# Mutations in a minibinder designed against a bacterial endonuclease domain-containing protein

Target, a bacterial endonuclease domain-containing protein: MSPHPLRDRSRELRKNATKQEKRLWHQYLNSFPVRMHRQMVLGNYIVDFYCHKAKLVVEIDGGQHFDDEGLKKDEFRTAWLESQGLIVLRFTNLEVDRNFFEVCERIREVVDQRLVELTDR

Starting binder: MTRREIRRELRRWEAFYRSFLRAMREQRRNAGRPGYGRVESNLRAGERIAAELRAKVEELRRLLA

In silico complex, binder last:
Amino acid sequence: MSPHPLRDRSRELRKNATKQEKRLWHQYLNSFPVRMHRQMVLGNYIVDFYCHKAKLVVEIDGGQHFDDEGLKKDEFRTAWLESQGLIVLRFTNLEVDRNFFEVCERIREVVDQRLVELTDR
Amino acid sequence: MTRREIRRELRRWEAFYRSFLRAMREQRRNAGRPGYGRVESNLRAGERIAAELRAKVEELRRLLA
């Protein structure tokens, strides 16, 4: 870990930008019947949430990716994760704030579907 | 599962259910506020999840009966 003030502030800002992540984790995913992980390292990426049994990544995007470079980075990230056999669900902070239970339900639905698909092997 | 394991799971699922119901009550108090579009749809999703949590709690209670 670097002691450089800008890296420390960047890490702190990233932790603070996880307000919606903290809500989703503490109110739903931490108690989810299939094990969920926070801040899982996959390749060169740290994903917000990961379900190994469902091969599912869940990411909360702050909705600040308005420029083309931000969108391209998200596309490369998603393509790499998908190339590893993972499903990627993305939600905005606004969706988590205003449609929280729909987000929860969508996650459950995808997990349930994936467990069926992967168990039938 | 042993009865002790079932009781531990029941306590966990009951706590989850209660916490989830609390979150739903808070969301209902916000109903009708500006910027809370699709409030009815979101609350119905919550109700479906709550029903599933309740069913799991009831299942575990039956195993202890």
């Amino acid at each position: 870990m670097s002691p450089h003030p800008l890296r420390d502030r960047s890490r702190e800002l990233r932790k603070n930008a996880t307000k919606q992540e903290k809500r989703l984790w503490h109110q739903y995913l931490n108690s989810f019947p299939v094990r969920m992980h926070r801040q899982m390292v996959l390749g060169n990426y740290i994903v917000d949430f990961y379900c190994h049994k469902a091969k599912l990544v869940v990411e909360i995007d702050g909705g600040q990716h308005f420029d083309d470079e931000g969108l391209k980075k998200d596309e490369f990230r998603t393509a790499w994760l998908e190339s590893q056999g993972l499903i990627v669900l993305r939600f905005t902070n606004l969706e988590v704030d205003r449609n929280f239970f729909e987000v929860c339900e969508r996650i459950r639905e995808v997990v349930d579907q994936r467990l069926v698909e992967l168990t039938d092997r | 599962m042993t009865r002790r394991e079932i009781r531990r799971e029941l306590r966990r699922w009951e706590a989850f259910y209660r916490s989830f119901l609390r979150a739903m009550r808070e969301q209902r108090r916000n109903a009708g506020r500006p910027g809370y579009g699709r409030v009815e749809s979101n609350l119905r999703a919550g109700e479906r999840i709550a029903a599933e949590l309740r069913a799991k709690v009831e299942e575990l209670r039956r195993l202890l009966a």

All structures and binding effects below were computed, and none was measured.

## Mutant 1

Carrying p.Met24Phe, the binder was predicted to interact with the target more strongly than the starting design did, and became the template. Both side chains, in helix 1, lay against target Phe101, so a better fit between aromatic rings may have helped. Elsewhere, binder Phe16 gained contact with target Phe32 and Pro33, binder Ala23 shifted from target Phe101 to Gln27, and binder Arg38 lost its hydrogen bond to target Asn99.

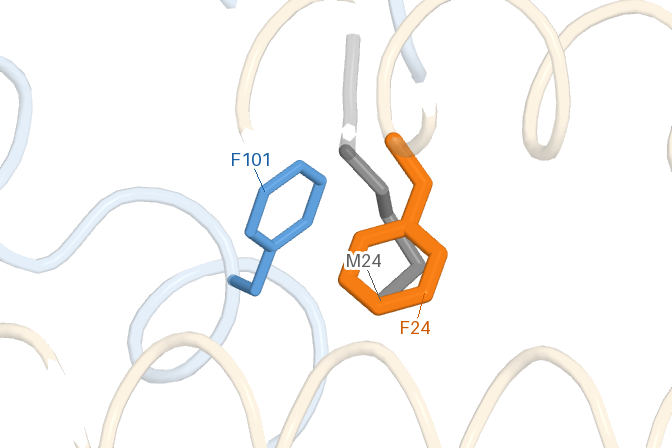
p.Met24Phe beside target Phe101, with the old side chain in gray, the new one in orange and target residues in blue. Only one of the repeated predictions is pictured each time, with dashes for its possible hydrogen bonds; only those that persist from model to model count as bonds in the text.

## Mutant 2

The mutant combining p.Arg38Lys, p.Ala45Glu, p.Ile49Phe and p.Glu52Asp was set against the template, and its predicted binding was far inferior. No dependable complex emerged. In the template, helix 2 placed Ala45 against target Phe101 and Glu102, Ile49 against target Cys104 and Glu105, and Glu52 in a salt bridge with target Arg108. Charge repulsion at 45, crowding at 49 or shorter reach at 52 could each have contributed.

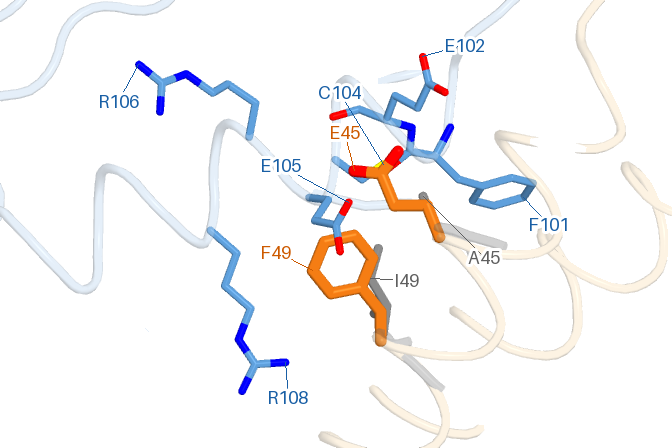
p.Ile49Phe and p.Ala45Glu, overlaid on the template's pose, with target Phe101, Glu102, Cys104 and Glu105.

## Mutant 3

With p.Arg48Leu in place, the binder appeared in the models to underperform the template severely. Arg48, in helix 2, had formed a salt bridge with target Glu105. Leucine offered no charge to pair with that carboxylate, which probably explained why the mutant could not be placed reliably on the target.

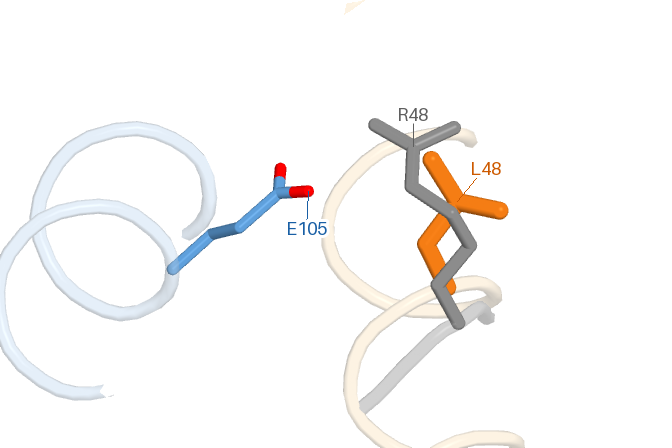
p.Arg48Leu with target Glu105.

## Mutant 4

The affinity of the p.Trp13Tyr mutant was estimated to be close to that of the template, which was retained. Tyrosine rested on target Pro33 as tryptophan had, suggesting that a smaller ring sufficed to cover this loop proline.

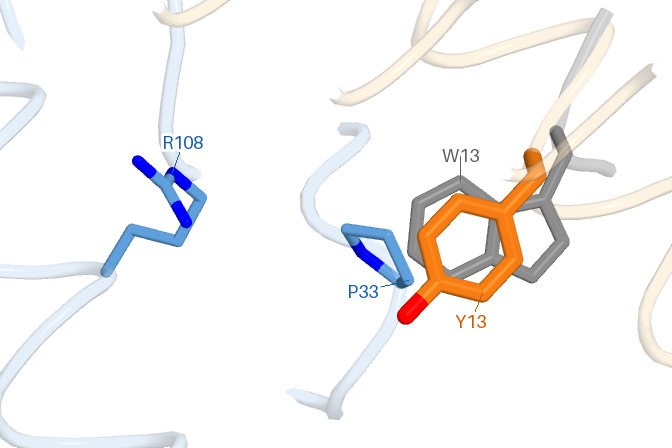
p.Trp13Tyr with target Pro33 and Arg108.

## Mutant 5

The combined effect of p.Phe16Trp, p.Ala45Gly, p.Gly46His and p.Ile49Lys was to reduce predicted binding sharply. No trustworthy binding mode remained. Binder Phe16 had nestled among target Tyr28, Ser31, Phe32 and Pro33, while binder Gly46 had only grazed target Phe101. Added bulk at either position, a less stable helix from Gly45, or a charge replacing nonpolar Ile49 might have been responsible.

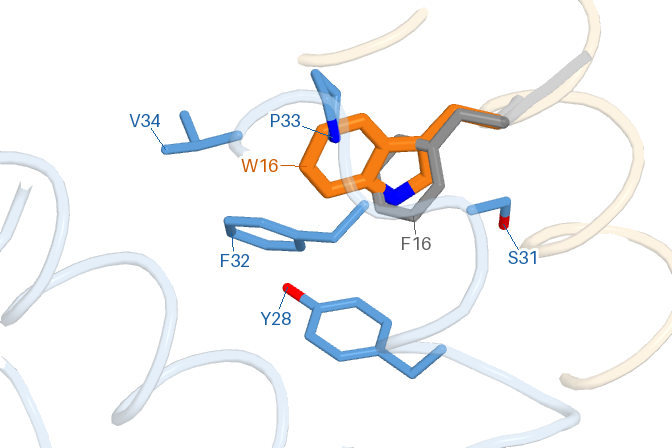
p.Phe16Trp, overlaid on the template's pose, with target Tyr28, Ser31, Phe32 and Pro33.

## Mutant 6

For p.Arg25Ala, the computed result suggested no real difference in affinity, and the template was kept. Neither side chain at this helix 1 position made lasting contact with the target.

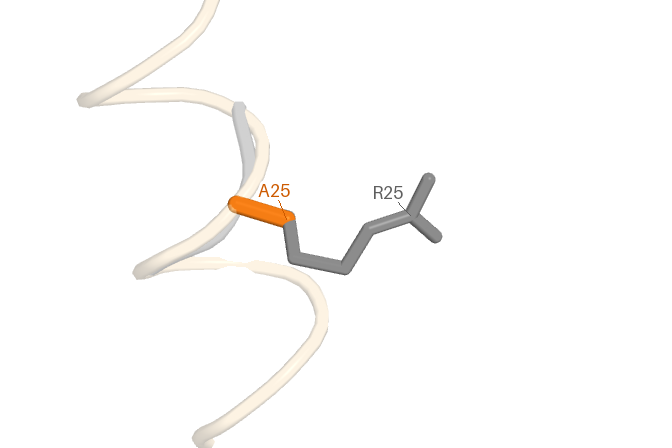
p.Arg25Ala, with no target residue near enough to draw.

## Mutant 7

Carrying p.Phe16Tyr, p.Phe20Asp, p.Ala45Met and p.Gly46Met, the binder formed a much weaker predicted interaction than the template did. Its position on the target was unresolved. Binder Phe20 had lain against target Tyr28 and Phe101, an aromatic surface ill suited to aspartate, and the methionines enlarged small residues facing target Phe101. The individual effects could not be separated.

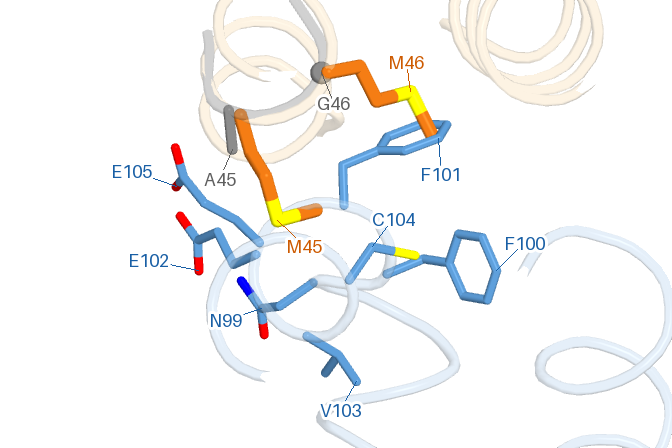
p.Ala45Met and p.Gly46Met, overlaid on the template's pose, with the target segment from Asn99 to Glu105.

## Mutant 8

When the p.Gly46Leu mutant was compared with the template, its modelled binding proved far inferior. Although binder Gly46 had scarcely met target Phe101, this mutation alone left no credible complex. The absence of a side chain probably let helix 2 approach that ring, and crowding here may also have affected mutants 5 and 7.

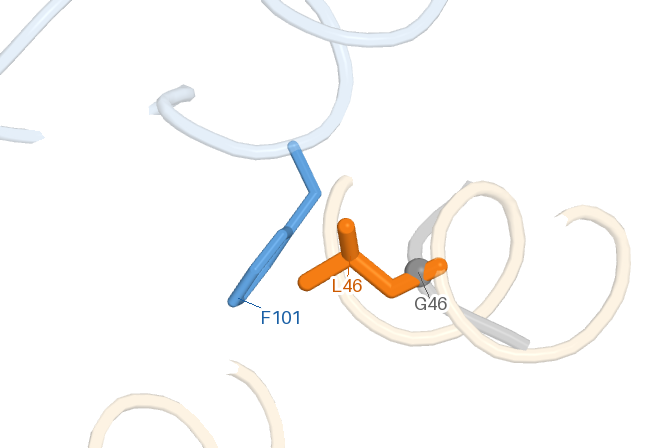
p.Gly46Leu, overlaid on the template's pose, with target Phe101.

## Mutant 9

With p.Phe16His, p.Phe20Met and p.Ala45Asn in place, the binder was predicted to underperform the template. Binder His16 kept the phenylalanine's contacts and added hydrogen bonds to the side chain and backbone of target Ser31, and Met20 still met target Tyr28 and Phe101. However, Asn45 only brushed target Phe101 and Glu102, binder Asn42 lost a backbone hydrogen bond with target Glu102, and binder Ile49 exchanged target Cys104 for Phe101. Poorer seating of helix 2 may have outweighed the new bonds.

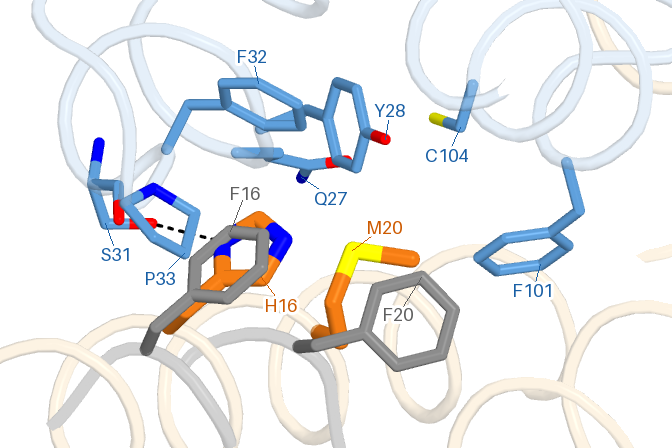
p.Phe16His and p.Phe20Met with target Tyr28, Ser31, Phe32, Pro33 and Phe101.

## Mutant 10

The affinity of the mutant bearing p.Phe16Trp, p.Phe20Trp and p.Gln27Asp was estimated to be lower than the template's. The tryptophans preserved the earlier packing, with Trp20 also reaching target Cys104, and binder Asp27 turned a hydrogen bond to target Arg23 into a salt bridge. Yet binder Ala23 left target Gln27, and binder Asn42 lost its backbone bond with target Glu102. The larger rings may have displaced the helices.

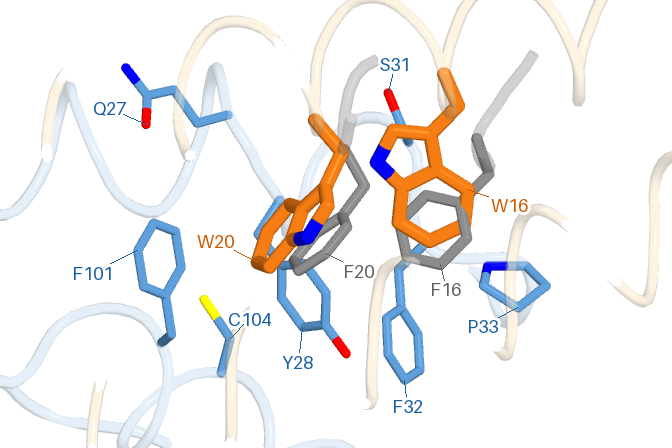
p.Phe16Trp and p.Phe20Trp with target Tyr28, Ser31, Pro33, Phe101 and Cys104.

## Mutant 11

Together, p.Ala23His, p.Gln27Val, p.Arg48His and p.Ile49Arg greatly reduced computed binding relative to the template. No reliable arrangement was found. Binder Ala23 had sat against target Gln27, possibly leaving little room for histidine, and valine could not reproduce the hydrogen bond from binder Gln27 to target Arg23. Removal of binder Arg48, already costly in mutant 3, might have been enough by itself.

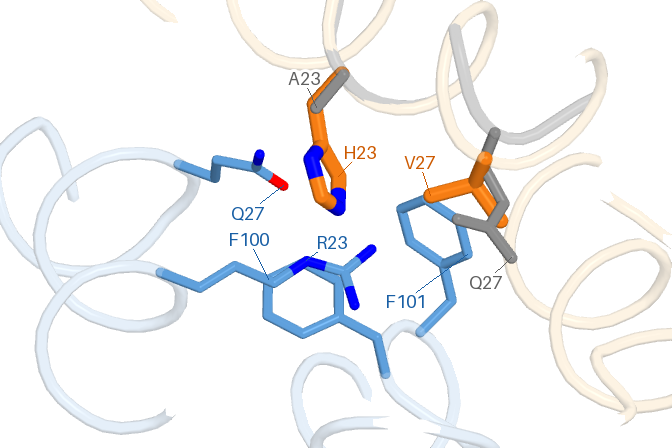
p.Ala23His and p.Gln27Val, overlaid on the template's pose, with target Arg23, Gln27, Phe100 and Phe101.

## Mutant 12

For p.Arg48Ile, the prediction pointed to a large loss in affinity. Like leucine, isoleucine could not form the salt bridge to target Glu105, and no convincing complex was obtained. This strengthened the inference that the position needed a long, positively charged side chain.

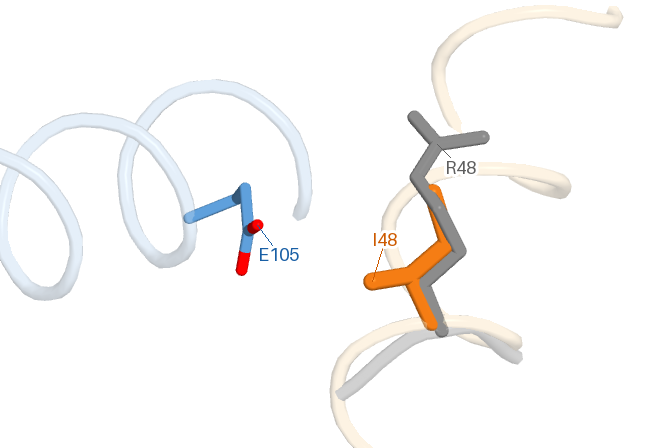
p.Arg48Ile with target Glu105.

## Mutant 13

Carrying p.Trp13Glu, p.Ala45Glu and p.Leu53Ile, the binder was predicted to interact far more weakly than the template. It found no well-defined placement. Binder Leu53 had only skimmed target Arg108, whereas the glutamates removed the ring covering target Pro33 and brought negative charge near target Glu102 and Glu105. Glu45, shared with mutant 2, was a plausible but unproven cause.

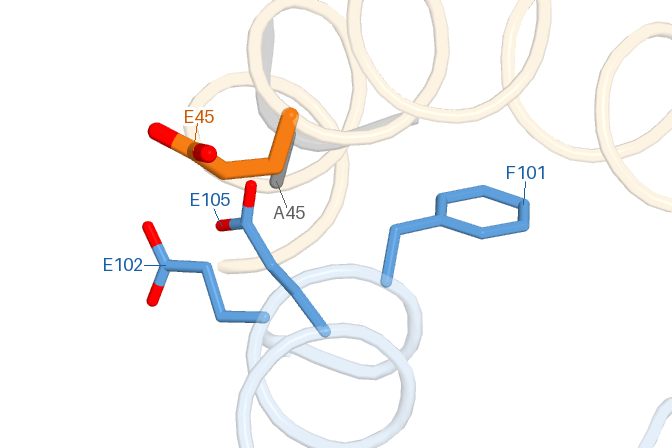
p.Ala45Glu, overlaid on the template's pose, with target Phe101, Glu102 and Glu105.

## Mutant 14

The mutant combining p.Phe16His, p.Ser19Asn and p.Gln27Asn was set against the template, and its predicted binding was superior. It became the new template. Binder His16 again added hydrogen bonds to target Ser31 while keeping its packing. Binder Ser19 had made only glancing contacts, but Asn19 hydrogen-bonded to target Ser31 and the backbone of target His26 and Gln27. Binder Glu26 also bonded to target Gln27.

Binder Asn27 stayed on target Phe101 but gave up the bond to target Arg23, and binder Asn42 lost its backbone bond with target Glu102. The new polar network probably outweighed these losses, although no mutation was isolated and His16 had also appeared in the less favored mutant 9.

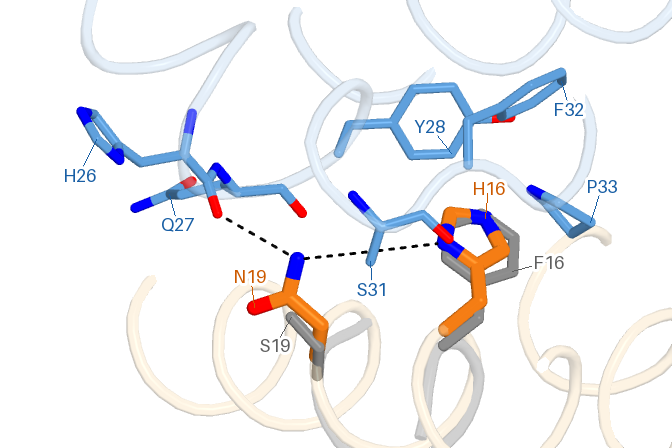
p.Phe16His and p.Ser19Asn with target His26, Gln27, Tyr28, Ser31, Phe32 and Pro33.

## Mutant 15

With p.Arg8Glu in place, the binder appeared to match the template in predicted binding, and the mutation was not kept. Neither residue engaged the target persistently from this part of helix 1. Binder Arg12 lost contact with target Pro33 at no evident cost.

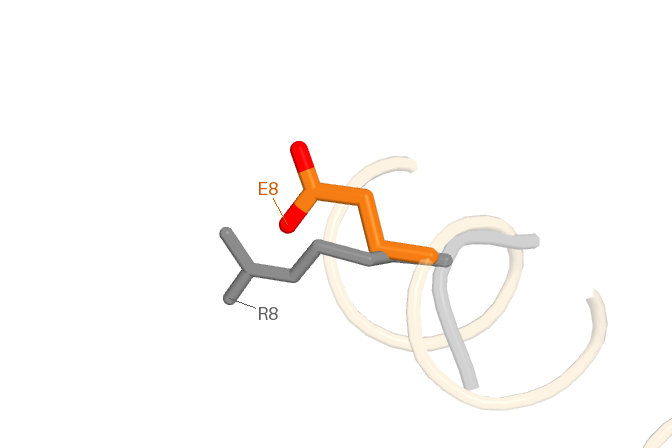
p.Arg8Glu, with no target residue within drawing range.

## Mutant 16

The affinity of the p.Ala45His mutant was estimated to be lower than that of the template. Histidine kept alanine's contacts with target Phe101 and Glu102 and added packing and a hydrogen bond to target Glu105, while binder Asn27 bonded to target Arg23. However, binder Ser41 lost its hydrogen bond to target Glu102, and binder Asn42 no longer leaned on that residue. The bulkier side chain may have pried the start of helix 2 away.

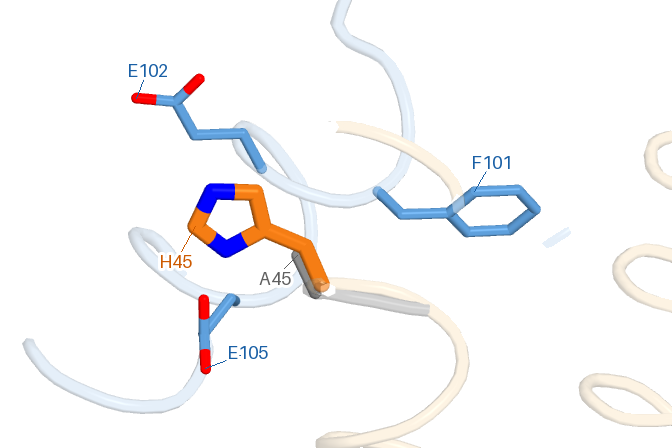
p.Ala45His with target Phe101, Glu102 and Glu105.

## Mutant 17

The joint effect of p.Trp13Tyr, p.Phe24Met, p.Glu26Asp and p.Val39Ser was to improve predicted binding, and this mutant became the template. Binder Tyr13, Met24 and Asp26 preserved contacts with target Pro33, Phe101 and Gln27, respectively, while loop residue Ser39 remained marginal. Binder Tyr36 gained contact with target Arg23, and binder Ala45 with target Glu105.

These modest shifts did not clearly explain the gain. Tyr13 alone had been neutral, and Met24 reversed mutant 1, so any advantage of Phe24 either depended on context or was offset by the other mutations.

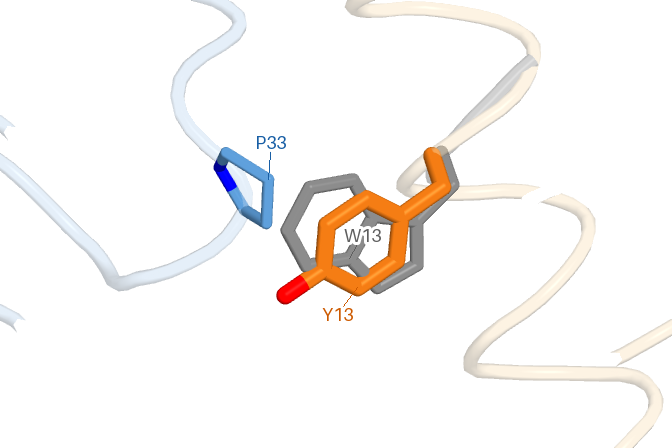
p.Trp13Tyr with target Pro33.

## Mutant 18

For p.Tyr13Val, the models suggested little or no change in affinity, and tyrosine was retained. Valine hardly reached target Pro33, implying that the ring's contact there contributed little.

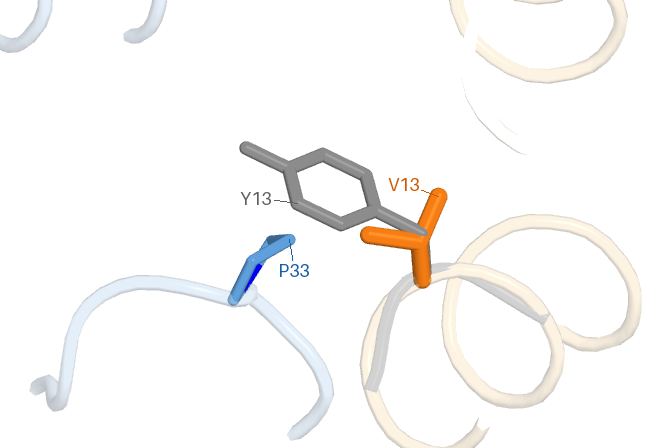
p.Tyr13Val with target Pro33.

## Mutant 19

Carrying p.Tyr36Gln, the binder formed a predicted interaction that matched that of the template, which was retained. Loop residue Tyr36 had rested on target Arg23, whereas glutamine only grazed target Asp97. Hydrogen bonds from binder Asp26 to target Gln27 and from the binder Gly35 backbone to target Arg23 also disappeared, suggesting that these contacts were dispensable.

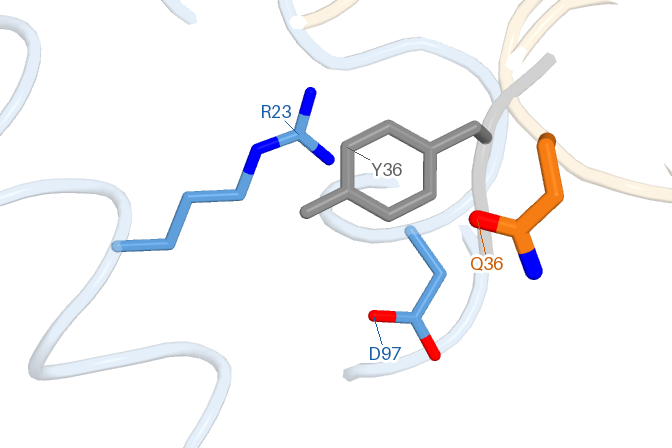
p.Tyr36Gln with target Arg23 and Asp97.

## Final design and target preferences

The best design overall was mutant 17: MTRREIRRELRRYEAHYRNFLRAMRDNRRNAGRPGYGRSESNLRAGERIAAELRAKVEELRRLLA

It differed from the start by p.Trp13Tyr, p.Phe16His, p.Ser19Asn, p.Glu26Asp, p.Gln27Asn and p.Val39Ser. Its predicted binding was far better than that of the starting design, and its interface was modelled with confidence.

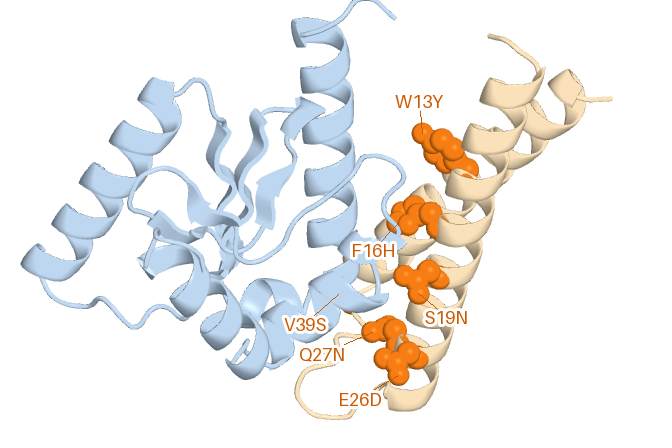
The final complex, with the target in pale blue, the binder in pale orange and side chains differing from the start as orange spheres.

On helix 1, the predictions favored nonpolar cover for target Tyr28 and Phe101, supplied by binder Phe20, with methionine or phenylalanine at 24. They also favored hydrogen-bonding partners for target Ser31 and the nearby backbone, supplied together by binder His16 and Asn19. Binder positions 8, 13, 25 and 36 tolerated the single mutations tried.

On helix 2, the predictions favored arginine at 48 opposite target Glu105, glycine at 46 beside target Phe101, and small alanine at 45. The final interface also relied on contacts never tested individually: binder Asn42 bonded to the target backbone from Phe100 to Glu102, Ser41 bonded to target Glu102, Ile49 lay against target Cys104 and Glu105, and Glu52 paired with target Arg108. The changes most clearly disfavored were nonpolar replacement of binder Arg48 and added bulk at 45 or 46, even when the larger residue made new contacts.